The target was a thioredoxin from Bacteroidota, a member of a family of small disulfide-exchange proteins.

Target sequence: MSRFQEILNGPLPVLVDMHATWCGPCKALAPIIEEVARATTGRMRVLKVDVDRNPQMARQYQVRGVPTLLLFSGGKVVWRTSGVVPAGTILEAVRTHTAQ

Starting binder: LELIPNEEYDEELVELAKKVFEAIINGKGVDVKKYESKDYVVLIVDLDEDSYLVFAYDKKDVRKGKKVKVDAYLFKRSDGGSPKYASFTIQ

Here is the predicted structure of the unmutated complex.
Amino acid sequence: MSRFQEILNGPLPVLVDMHATWCGPCKALAPIIEEVARATTGRMRVLKVDVDRNPQMARQYQVRGVPTLLLFSGGKVVWRTSGVVPAGTILEAVRTHTAQ
Amino acid sequence: LELIPNEEYDEELVELAKKVFEAIINGKGVDVKKYESKDYVVLIVDLDEDSYLVFAYDKKDVRKGKKVKVDAYLFKRSDGGSPKYASFTIQ
């Protein structure tokens, strides 16, 4: 079992930022993700995954473009979005789709 | 796995994006969400219920007093997440 799978199956929700170094919008999402991470300290894990370094994972979760956010609860994707969104959108999804 | 590029450059967007960005920095009543990291500022502005602009620029360019390159992405909620892209500079 990979370290990633261990985290996904852990007790906290996990927000995964699927990104690539060639992706301009991915850079714009980074400060937003930092704000979400600060707002959810101790209540959610936040991870970044480079799709070029992890192509099998991108395929497994059917990532068709970057950036893509995947929200996991209980080891399963409960919400996803693509593109750049405000922190409030992400935080509402966490509240709605996880036991926060 | 072959990923589809997320953005398409749109020269017609340049004029709109520049006007909106200048309205933001001149304090002209634009409602903006601002996000800041060590390296970048990101601004998000709704145009209507379907469309919003995302601006990004490097903080180092601002601190040096140089021309600042601004990247702008037009997202449409109805469009499945592939933005139109423009870039412009400001003093």

The site ran from target W22, G24 and P25 along a helix bearing A28 and P31, and took in neighbouring stretches around R64 and from T81 to A87. The binder met it with four strands and several loops. All structures and outcomes here came from computation and remain unverified by experiment.

## Variant 1

Mutating I to L at position 4 and V to T at position 54 was predicted to impair binding severely. In the parent sequence, the best design so far, binder I4 had shared a backbone hydrogen bond with target R64, and binder V54 had rested on target V84. The variant had no reliable pose, leaving the cause unclear.

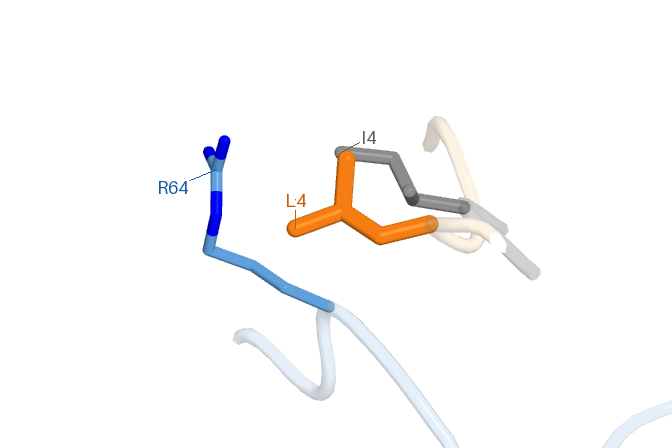
I to L at position 4 near target R64, with the old side chain gray, the new one orange and target residues blue. Throughout, dashed lines are the polar contacts of just the one model drawn; only those that persist from model to model count as bonds in the text.

## Variant 2

With G to K at position 80 and G to A at position 81, predicted affinity increased. Binder G80 had lacked a steady contact, whereas lysine hydrogen-bonded to target T81 and lay against S82 and V85. This added reach probably mattered most, since binder A81 only grazed the target. Despite losing the backbone bond from position 4, this became the parent sequence.

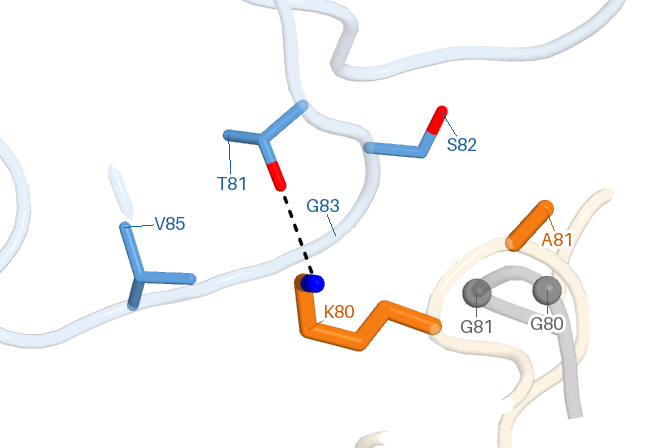
G to K at position 80 and G to A at position 81 near target T81, S82, G83 and V85, with the old binder overlaid on the new pose.

## Variant 3

E to D at position 2 and F to M at position 75 left predicted binding about the same. Position 2 lost only a glancing contact with target R64, and methionine covered target G83 and V84 as phenylalanine had. Neither mutation was kept.

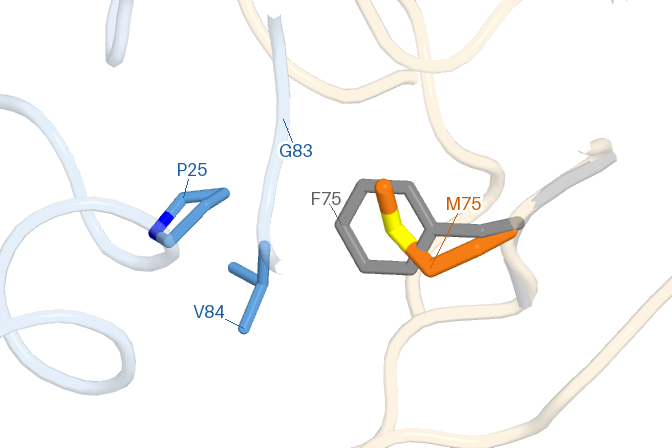
F to M at position 75 near target P25, G83 and V84.

## Variant 4

I to L at position 4 with F to Y at position 75 scored above the parent sequence and replaced it. Tyrosine still covered target G83 and V84 and added a hydrogen bond to the V84 backbone, a plausible gain, although binder Y73 lost contact with target G24. Binder L4 remained marginal, and its acceptance here cast suspicion on T54 in variant 1.

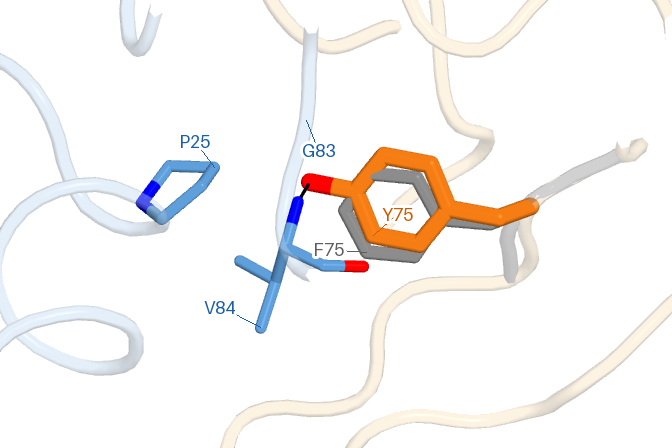
F to Y at position 75 near target P25, G83 and V84.

## Variant 5

I to W at position 44 and Y to F at position 52 gave what was expected to be a much weaker binder, with no dependable pose. Tryptophan may have been too bulky where isoleucine had met target P86, while phenylalanine lacked the hydroxyl that presumably bonded to the target V84 backbone.

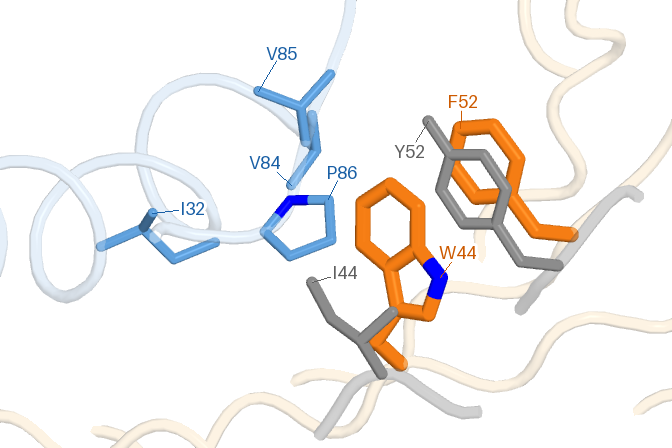
I to W at position 44 and Y to F at position 52 near target I32, V84, V85 and P86.

## Variant 6

Predicted affinity decreased with Y to H at position 40 and I to V at position 44. Histidine lost the tyrosine's faint contacts with target K27 and P31. Valine, one carbon shorter than isoleucine, only brushed target I32 and P86, suggesting an underfilled nonpolar patch.

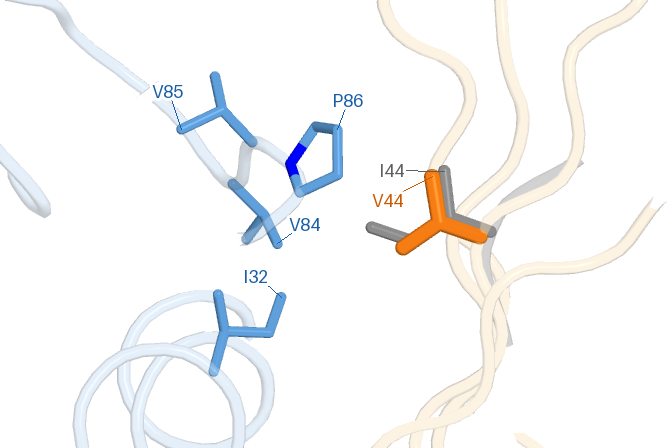
I to V at position 44 near target I32, V84, V85 and P86.

## Variant 7

The variant with E to L at position 7 and I to H at position 44 ranked far lower. The new residues still met target P25 and P86, respectively, but the pose shifted, separating binder K33 from target P86 and binder K80 from target S82. A flat, polar ring may have fitted poorly in isoleucine's place.

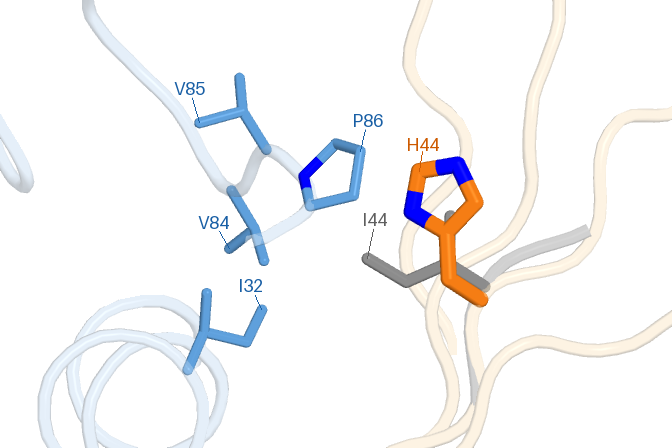
I to H at position 44 near target I32, V84, V85 and P86.

## Variant 8

I to S at position 44 and A to S at position 81 were predicted to impair binding greatly. Position 81 still only skimmed target S82, but the small, polar S44 hardly reached target P86, the likelier problem. New contacts from binder A56 to target A28 and binder Y73 to target G24 did not compensate.

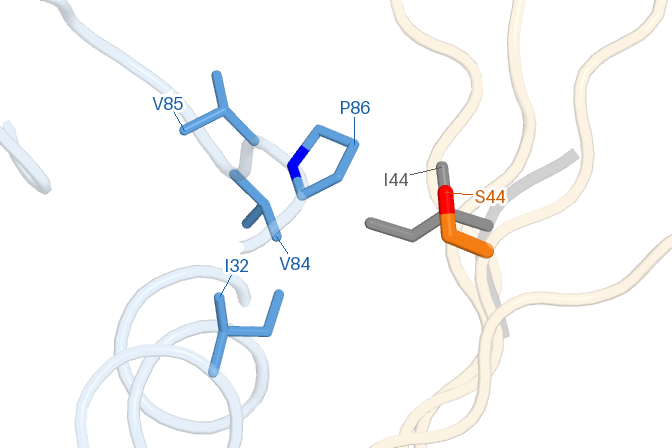
I to S at position 44 near target I32, V84, V85 and P86.

## Variant 9

Combining K to R at position 33 with V to I at position 54 scored far below the parent sequence. Arginine lost the lysine's contact with target P86, and binder Y35 also came away from that proline. Isoleucine still met target V84, though its extra carbon may have crowded the interface.

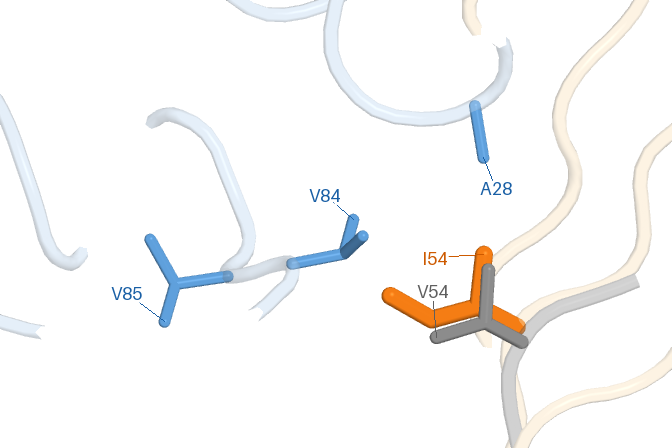
V to I at position 54 near target A28, V84 and V85.

## Variant 10

S to N at position 37 and A to L at position 56 were predicted to improve binding. Asparagine kept serine's contact with target P31 and reached E34, whose carboxylate suited a hydrogen bond from the amide. Leucine lay against target K27 and A28, where alanine had only grazed A28, and binder Y73 regained target G24. Either mutation could have helped, and both entered the parent sequence.

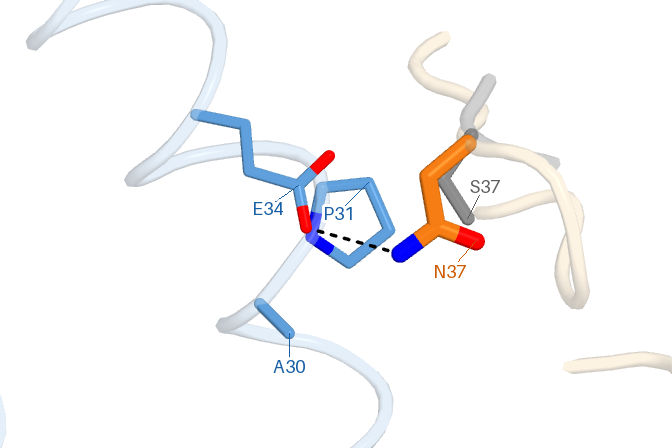
S to N at position 37 near target A30, P31 and E34.

## Variant 11

P to E at position 5 with Y to F at position 40 ranked level with the parent sequence and was not kept. Glutamate gave up proline's contact with target W22, while binder L1 picked up target V51. Phenylalanine rested on target K27 as tyrosine had, so the hydroxyl appeared dispensable.

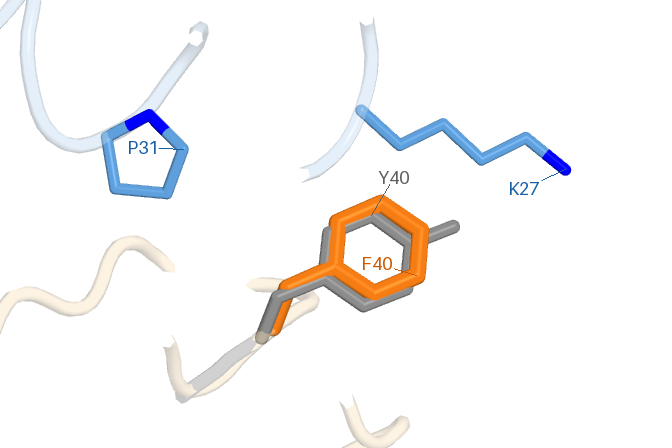
Y to F at position 40 near target K27 and P31.

## Variant 12

Predicted affinity fell sharply with E to D at position 7 and I to Q at position 44. Position 7 stayed at the fringe of target P25, and glutamine still lay on target P86, so the contacts did not explain the drop. Placing a polar amide on a nonpolar patch may have been costly.

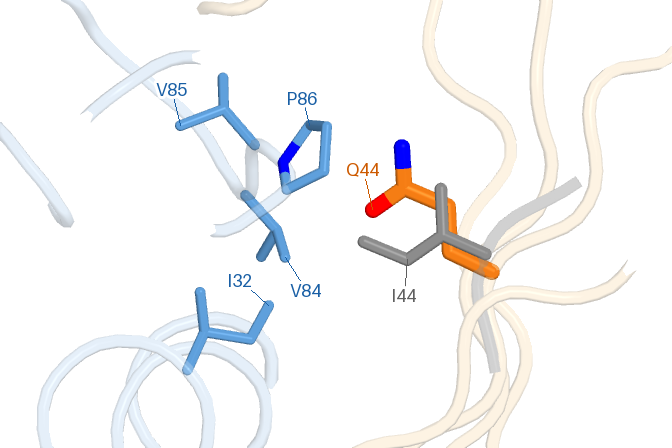
I to Q at position 44 near target I32, V84, V85 and P86.

## Variant 13

N to S at position 37 and L to I at position 56 yielded an expected weaker binder. Isoleucine preserved the contacts with target K27 and A28, but serine lost the bond to E34 and scarcely reached P31, probably the greater cost. Binder V42 also left target P31, although binder Y40 gained that contact and a bond to the target K27 backbone.

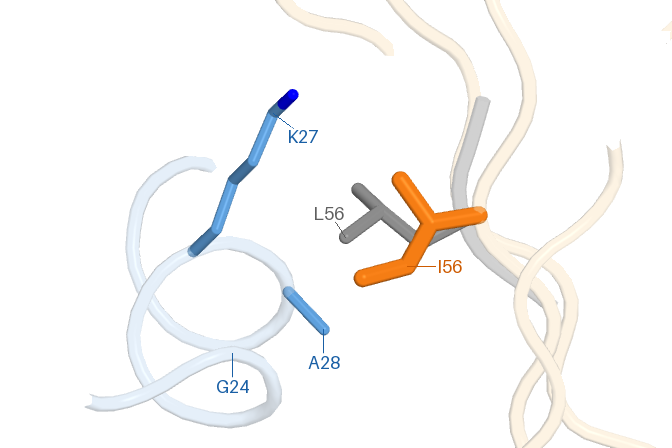
L to I at position 56 near target G24, K27 and A28.

## Variant 14

Y to D at position 35 together with Y to V at position 75 ranked far lower, without a credible pose. Binder Y35 had spanned target P31, I32, E35, P86 and A87 and bonded to the A87 backbone. Aspartate could hardly cover that area and might have been repelled by target E35. Valine also removed the ring over target G83 and V84.

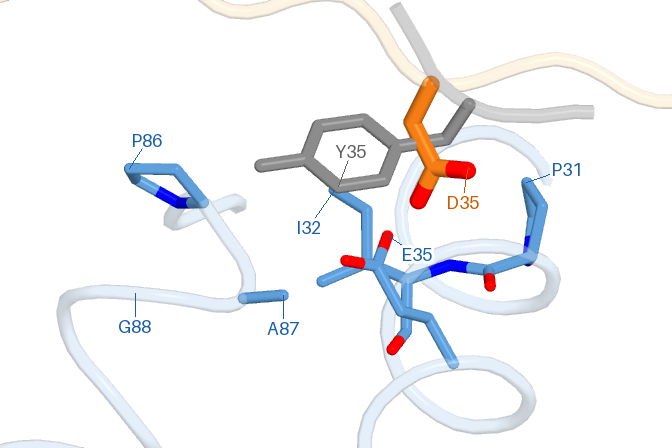
Y to D at position 35 near target P31, I32, E35, P86 and A87.

## Variant 15

N to Y at position 37 and K to M at position 80 scored below the parent sequence. Tyrosine kept a bond to target E34 and added A30, while methionine lay on target S82 and G83, losing V85 and the bond to T81. That suggested lysine's amine was useful, but other contacts moved too, including losses between binder Y35 and target P86 and between binder L56 and target A28.

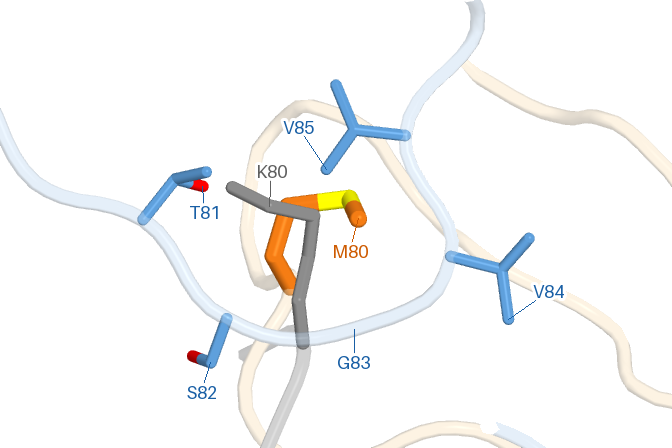
K to M at position 80 near target T81, S82, G83 and V85.

## Variant 16

With E to Y at position 7 and V to W at position 42, predicted affinity decreased steeply and no trustworthy pose emerged. Binder E7 had been peripheral, whereas binder V42 had sat against target A28 and P31, where there was probably too little room for tryptophan.

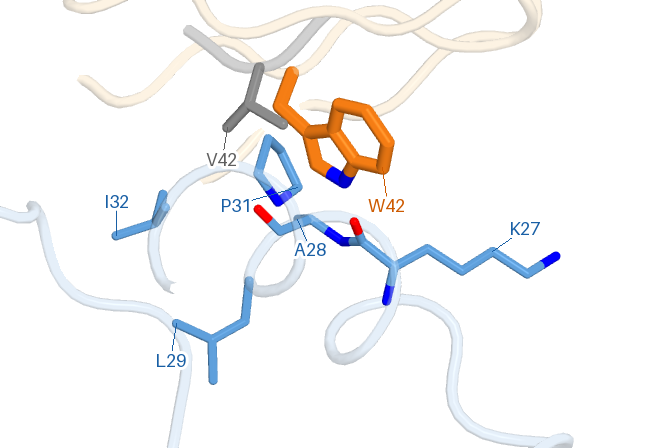
V to W at position 42 near target K27, A28, P31 and I32.

## Variant 17

E to W at position 36 and L to V at position 56 made little difference to predicted binding, and neither was kept. Tryptophan, like glutamate, only brushed target P31. Valine lost target K27 but retained A28, and binder L1 gained target R64.

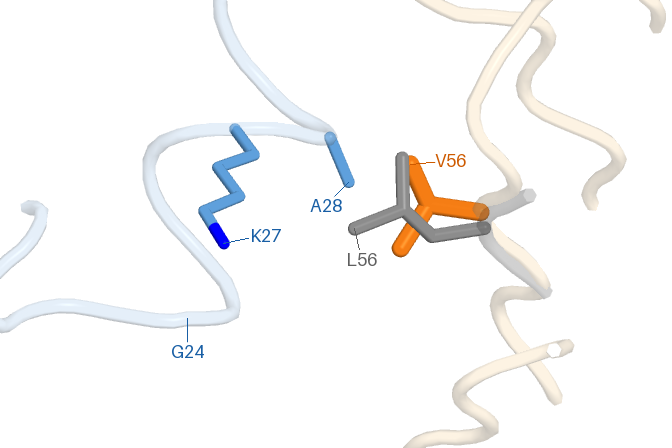
L to V at position 56 near target G24, K27 and A28.

## What the predictions favored

The best design was variant 10, which ranked far above the start and had a confidently modelled interface. It carried the new residues L4, N37, L56, Y75, K80 and A81.

Final binder: LELLPNEEYDEELVELAKKVFEAIINGKGVDVKKYENKDYVVLIVDLDEDSYLVFLYDKKDVRKGKKVKVDAYLYKRSDKASPKYASFTIQ

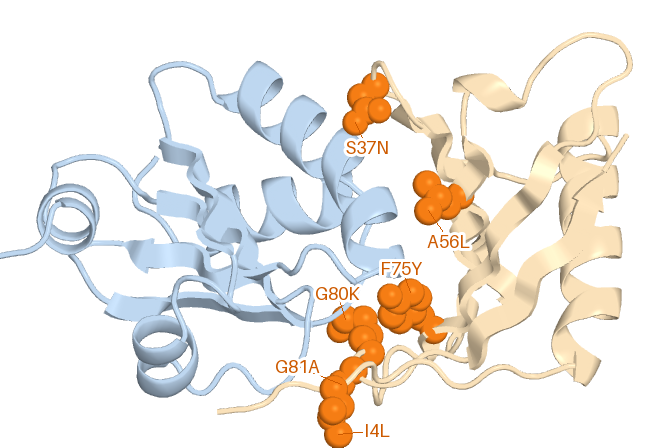
The final complex, with the target pale blue, the binder pale orange and side chains that differ from the start as orange spheres.

Because mutations came in pairs, preferences at single positions were inferences. The predictions favored a closely fitted nonpolar centre on the binder: V42 on target A28 and P31, I44 on target P86, and V54 on target V84. Around it, binder Y35 covered a broad patch and bonded to the target A87 backbone, binder Y52 bonded to the target V84 backbone, and binder K33 met target P86. Position 75 favored tyrosine over target G83 and V84, although its hydrogen bond did not persist in the final model.

At the edges, the predictions favored side chains long enough to donate hydrogen bonds, with binder N37 reaching target E34 and binder K80 reaching target T81. Leucine or valine suited position 56 over target A28, and an aromatic ring suited position 40 beside target K27. Binder L1, L3 and Y73 provided further packing that went untested.

The main mutations to avoid were those that changed the size or polarity of the centre. Every variant altering position 42, 44 or 54 ranked lower, as did those replacing binder K33, Y35 or Y52.